# A minibinder along the strand edge of prefoldin subunit 6

The surface covered by this binder, on prefoldin subunit 6 from Perkinsus, combined an exposed strand edge, hydrophobic side chains and neighboring helices bearing charged residues. All structures and binding outcomes here came from computation, not experiment.

The target: MSSHSTPLQNQYQDTVTEIQDVQERLQKLYGKVRTLTAQKSENEQVKKEFDVLEDDGVIWKLVGPIMVRQDREEAISNVEKRLEFITSDLDKTNDTVKELEEKLQKKSDELEELQQKFAAMHQGQSGPQATVN

The starting 70-residue minibinder: SVREPGATEEERRALEEALRRVEERMEAAGDLSPEALTKALIEVTREMRAAGRMKAHIVPFEPGQLDLRQ

Modelled complex:
């Protein structure tokens, strides 16, 4: 390669960098989706238990080694509020994942095209059966 | 031990037994995550309520639950 890259080499390098950036962001978002999904399932189970609690039932919150009695209506409201936040955040996160997955596919297609151009410059394509090098 | 301000002696005993069962369950599974704790709490309290030994639910405190600021 020259001491300064050509326009095609710059485009290739930029595409690789963008793919790496998108992949890193996706890994972080996949982790967030897993966490939010687990938190949602967790809170849904708690809400389910509150829904079947008898009229004289009591709710205790475990804070480290300490049990704190909870107001029933407040505990239910807090779980419902948490579920709203978790669900909204999960929806937004999934939307971003979908956008980034589409971007990754587009950039991967662009990279494949650039690789074919480089292969054609070095080897000369004889026909469609030639593999992309 | 567990401290339960305002709990009756019967309630305190039931809560301590529930936590002991939760700890055993989590250790047997080899999973100490917050998700495993919540699942175990629900299962144990459900079992103890069905057996007539408890009339309560125990929920974990969520770290960062108060971290909802902008």
């Amino acid at each position: 390669m020259s001491s300064h890259s050509t326009p095609l080499q710059n485009q290739y390098q930029d595409t690789v960098t963008e793919i790496q950036d998108v992949q890193e962001r996706l890994q972080k978002l996949y982790g967030k989706v897993r966490t939010l999904t687990a938190q949602k399932s967790e809170n849904e189970q708690v809400k389910k238990e509150f829904d079947v609690l008898e009229d004289d039932g009591v709710i205790w919150k475990l804070v480290g080694p300490i049990m704190v009695r909870q107001d029933r209506e407040e505990a239910i409201s807090n779980v419902e509020k948490r579920l709203e936040f978790i669900t909204s955040d999960l929806d937004k996160t999934n939307d971003t994942v979908k956008e980034l997955e589409e971007k990754l596919q587009k950039k991967s297609d662009e990279l494949e095209e650039l690789q074919q151009k480089f292969a054609a410059m070095h080897q000369g394509q004889s026909g469609p059966q030639a593999t992309v090098n | 031990s567990v401290r339960e301000p305002g709990a009756t002696e019967e309630e305190r005993r039931a809560l301590e037994e529930a936590l002991r069962r939760v700890e055993e369950r989590m250790e047997a599974a080899g999973d100490l995550s917050p998700e495993a704790l919540t699942k175990a709490l629900i299962e144990v309290t459900r079992e103890m309520r069905a057996a007539g030994r408890m009339k309560a639910h125990i929920v974990p405190f969520e770290p960062g639950q108060l971290d909802l600021r902008q």

The binder's strand paired with the target's backbone at Val58, Trp60 and Leu62. Its first helix covered target Trp60 and Met67, while its second faced target Glu42, Gln45 and Glu49.

## The N-terminal loop and the helices

We began with Glu4→Tyr, in a binder loop where the glutamate lay against target Trp60. Modeling suggested a large gain in affinity, and this variant became the parent, the base for further substitutions. Tyr4 rested on target Met67, while nearby binder residues picked up target Pro65 and Ile66. Trading a charge for a largely nonpolar side chain probably helped seat the loop on this hydrophobic patch.

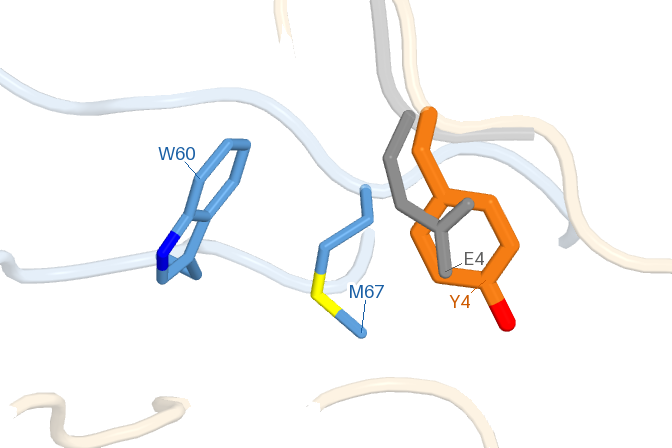
Glu4→Tyr near target Trp60 and Met67, with the old side chain gray, the new one orange and target residues blue. These views use one predicted model apiece and draw its polar contacts as dashes; the text goes by what most predictions agree on, which may be fewer bonds.

Ile42→Leu altered a second-helix residue touching target Gln45, Val46 and Glu49. The substitution was predicted to reduce affinity and was set aside. Leucine lost the Val46 contact, perhaps because its branching fitted this particular parent less well.

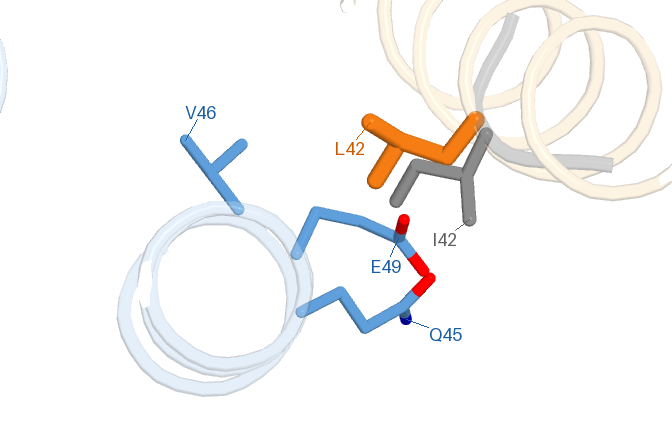
Ile42→Leu beside target Gln45, Val46 and Glu49.

Next came Leu15→Asp + Lys55→Gly. First-helix Leu15 covered target Trp60 and Met67, and loop residue Lys55 made a salt bridge to target Asp56 and a backbone hydrogen bond to target Val58. This variant was predicted to bind far more loosely, so the parent stayed. It could not be placed reliably on the target. A charge on the hydrophobic patch, a lost salt bridge or a floppier backbone could each have contributed.

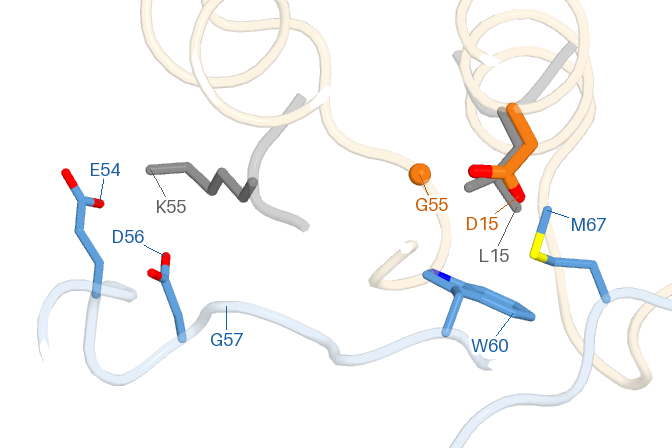
Leu15→Asp + Lys55→Gly laid onto the parent's pose, with target Asp56, Trp60 and Met67.

## The paired strand and its flanks

Ile58→Trp enlarged a binder strand residue that sat against target Trp60 and Met67. In the model, the binder lost affinity, and isoleucine stayed. Tryptophan only grazed target Leu53 and Val58, and backbone hydrogen bonds from binder Lys55 and Val59 disappeared. The bulky ring probably disturbed the strand pairing.

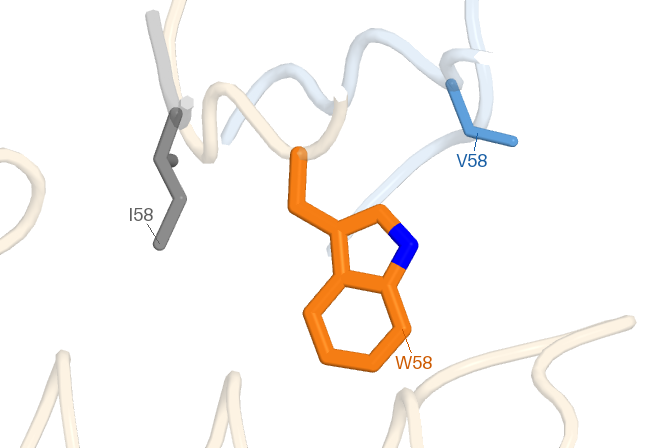
Ile58→Trp near target Val58, with the old binder laid onto the new pose.

Arg3→Met changed a binder loop residue whose backbone bonded to target Pro65 and Met67. The substitution was computed to be neutral for affinity and was not kept. Methionine made the same hydrogen bonds, which require no particular side chain.

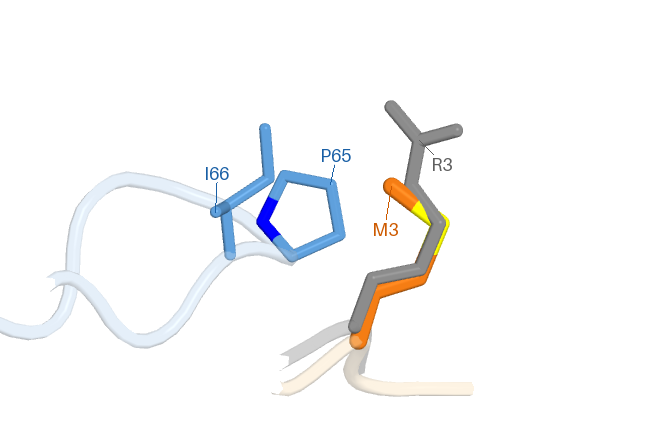
Arg3→Met beside target Pro65 and Ile66.

Ile42→Tyr put a ring where the binder's isoleucine met target Gln45, Val46 and Glu49. This variant was expected to bind much like the parent, which remained in place. Of those three, tyrosine touched only Glu49, although a new hydrogen bond from binder Gly6 to target Arg69 may have compensated.

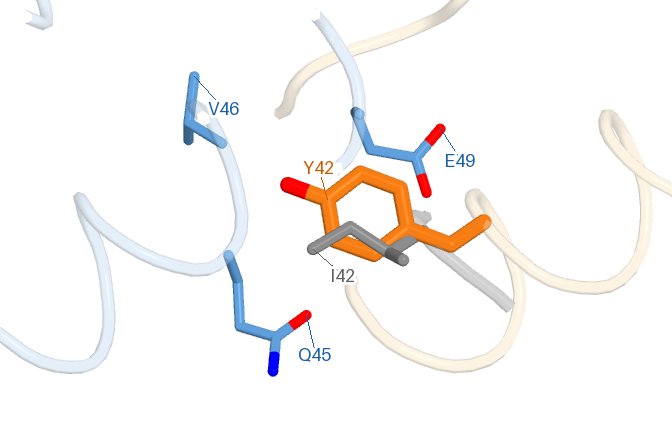
Ile42→Tyr beside target Gln45, Val46 and Glu49.

Phe61→Ser came just past the binder's strand, where phenylalanine touched target Lys61 and Val63 and bonded to Lys61 and Leu62 through its backbone. Modeling suggested that the binder retained its affinity, and the parent was unchanged. Serine kept only the backbone bond to target Leu62, implying that the ring added little.

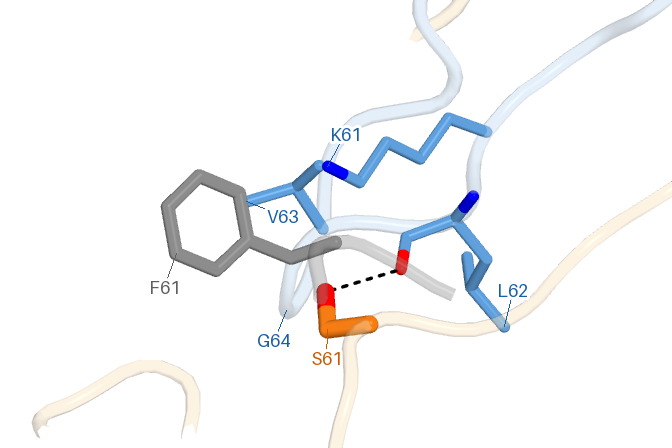
Phe61→Ser alongside target Lys61, Leu62, Val63 and Gly64.

In the next round, His57→Val replaced a binder strand residue nestled against target Glu49, Phe50 and Leu53. The substitution was predicted to enhance affinity and was carried forward. Valine kept those neighbors and the backbone bonds to target Val58 and Trp60, so the contacts did not explain the gain. Its preference for strands and its nonpolar surface may have helped.

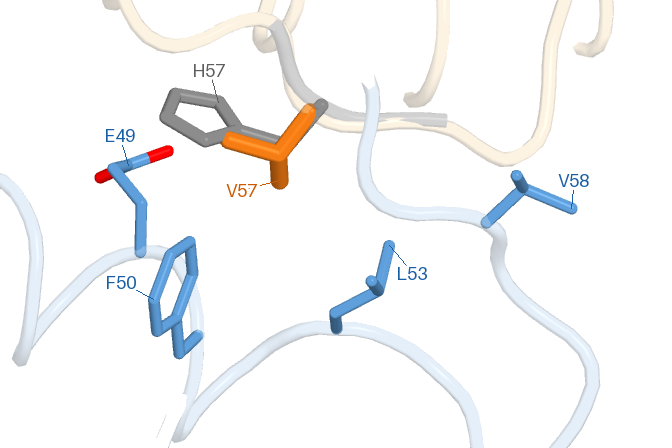
His57→Val among target Glu49, Phe50, Leu53 and Val58.

## The terminal loops and the second helix

Arg3→Lys preserved the charge where the binder's backbone paired with target Pro65 and Met67. Predicted binding matched the parent's, and arginine stayed. Both bonds survived, again suggesting that the backbone did the work here.

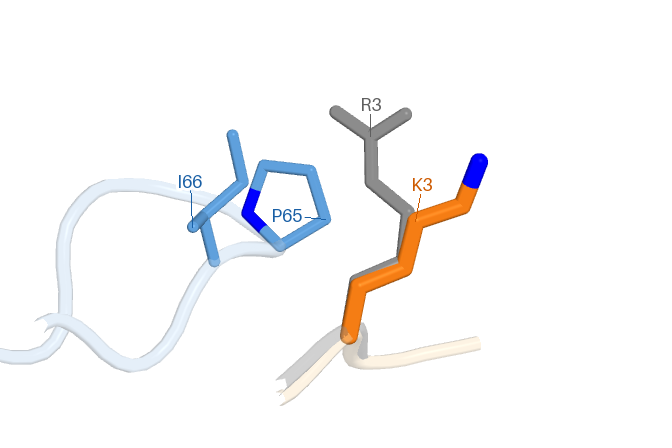
Arg3→Lys beside target Pro65 and Ile66.

Leu66→Gln + Gln70→Ala altered the binder's tail, where Leu66 touched target Phe85 and Gln70 had no lasting partner. Modeling suggested that affinity held, and neither substitution was kept. Neither new residue engaged the target consistently, so the Phe85 contact appeared dispensable.

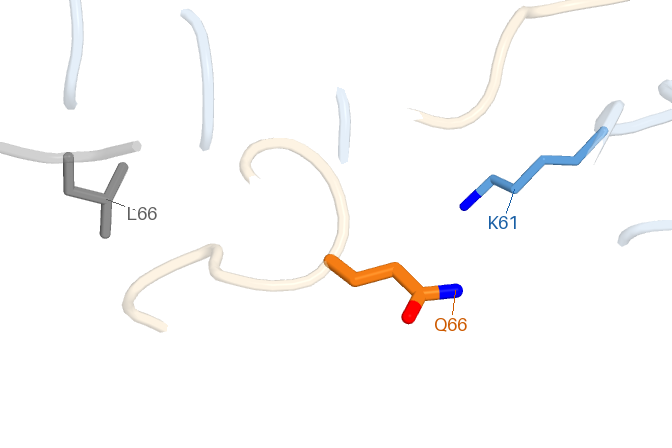
Leu66→Gln near target Lys61, with the old binder laid onto the new pose.

Ile42→Leu + Phe61→Ser followed. In this parent, Ile42 touched target Gln45 and Glu49, while Phe61 touched target Val63 and paired with target Leu62. The combination was predicted to enhance affinity and became the parent. Leu42 also reached target Val46, Ser61 kept the backbone bond, and the binder's strand gained contacts with target Val58 and Ile59.

Singly, with binder His57 still present, these substitutions had been unfavorable and neutral, respectively. Helix and strand may have settled differently with both substitutions and Val57 in place, but neither substitution could be credited alone.

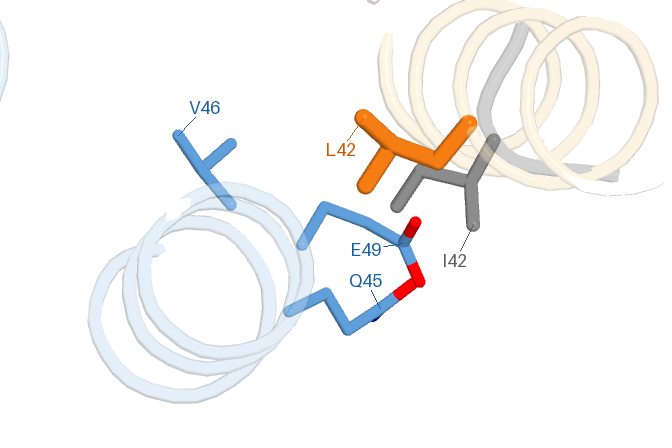
Ile42→Leu beside target Gln45, Val46 and Glu49.

Glu62→Asp shortened a binder loop residue that hydrogen-bonded to target Asn43 and formed a salt bridge with target Arg82. The variant was expected to bind about as tightly as the parent, and glutamate stayed. Aspartate lost both interactions and merely brushed Arg82, suggesting that they brought little net benefit.

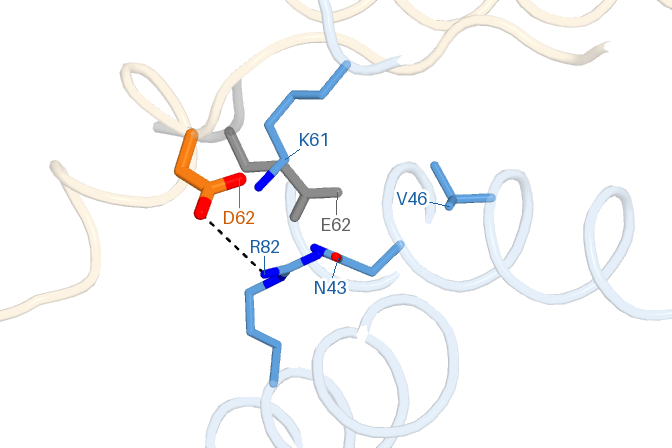
Glu62→Asp near target Asn43, Val46, Lys61 and Arg82.

Tyr4→Ile removed the binder ring resting on target Met67. In the model, the binder retained its affinity, and tyrosine stayed. Isoleucine touched both target Trp60 and Met67, so hydrophobic character, aromatic or otherwise, seemed to be what counted.

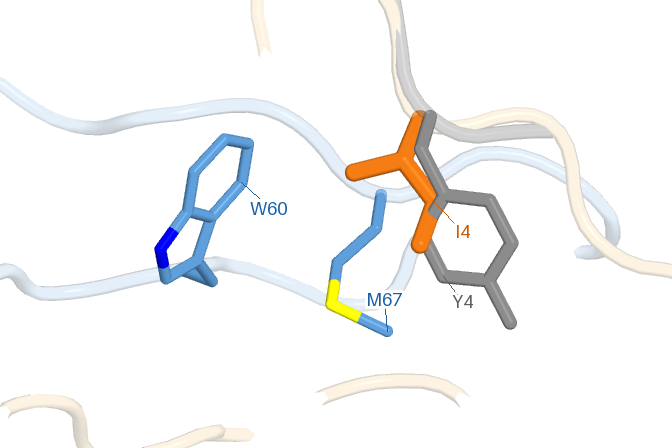
Tyr4→Ile beside target Trp60 and Met67.

## The rim of the interface

Arg49→Phe replaced a second-helix residue that formed a salt bridge with target Glu49 and leaned on target Leu53. The substitution was predicted to reduce affinity and was dropped. Phenylalanine gave up both interactions and lay against target Glu54. This acidic stretch probably suited a positive charge better than a nonpolar ring.

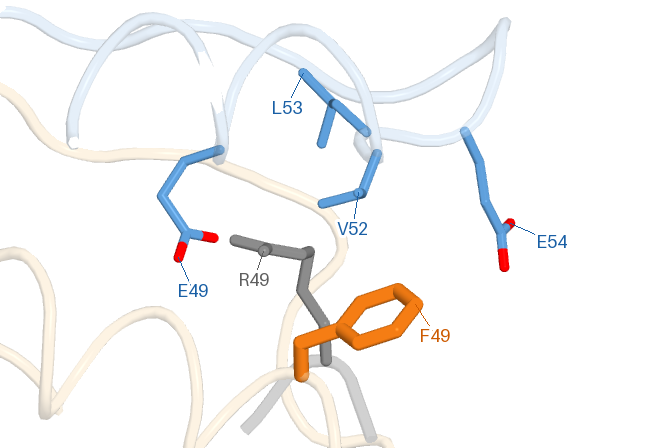
Arg49→Phe near target Glu49, Val52, Leu53 and Glu54.

Ser61→Glu added a charge where the binder's backbone bonded to target Leu62. Computed binding was about the same as the parent's, and serine stayed. Glutamate kept that bond and touched target Val63, a contact that again seemed to matter little.

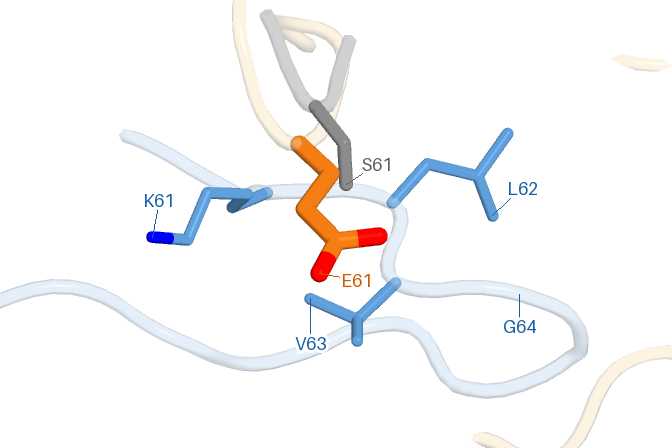
Ser61→Glu alongside target Lys61, Leu62, Val63 and Gly64.

Ser1→Ile changed the binder's first residue, which only skimmed target Pro65. Modeling suggested that affinity was essentially unchanged, and the parent stood. Isoleucine made equally slight contact, probably remaining too exposed to contribute.

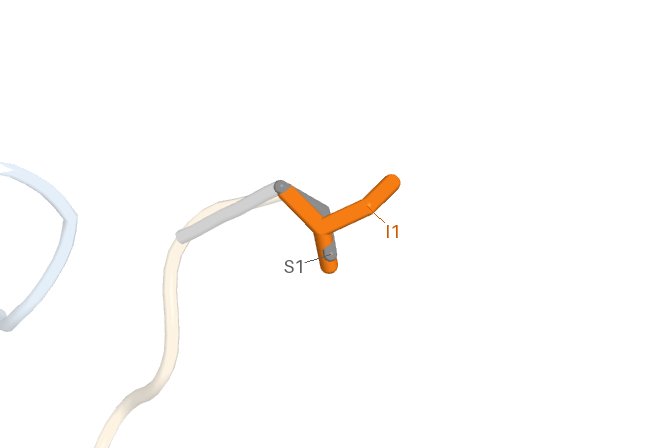
Ser1→Ile, with no target residue close enough to be drawn.

## The whole interface

The best design carried Glu4→Tyr + Ile42→Leu + His57→Val + Phe61→Ser and was predicted to bind far better than the starting design.

Its sequence: SVRYPGATEEERRALEEALRRVEERMEAAGDLSPEALTKALLEVTREMRAAGRMKAVIVPSEPGQLDLRQ

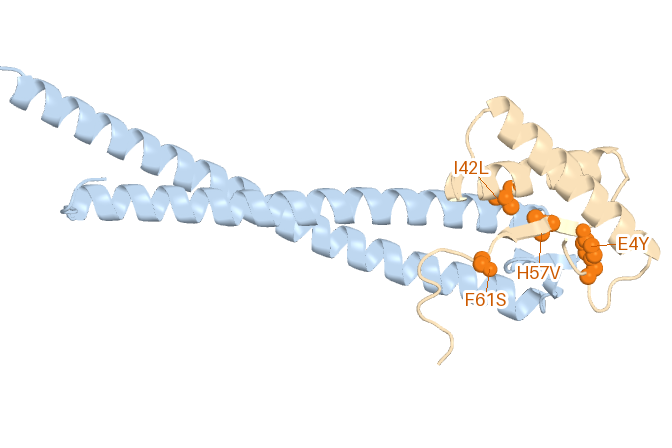
The final complex, with the target pale blue, the binder pale orange and side chains that differ from the start as orange spheres.

So what did this target want? The predictions favored a binder strand paired along target Val58 to Leu62, with compact, branched, nonpolar residues at binder positions 57 to 59, though Val59 was never varied. They also favored covering the target's Trp60 and Met67 patch, with tyrosine or isoleucine at binder position 4 and first-helix leucines alongside.

On the binder's second helix, they favored arginine at position 49, facing target Glu49, and leucine at position 42, but only in the company of binder Val57 and Ser61. Binder positions 3 and 61 bonded through their backbones and tolerated varied side chains, while the chain ends were indifferent to the substitutions tried.

In the binder, the predictions argued against glutamate at position 4, tryptophan at 58, phenylalanine at 49, and aspartate at 15 combined with glycine at 55.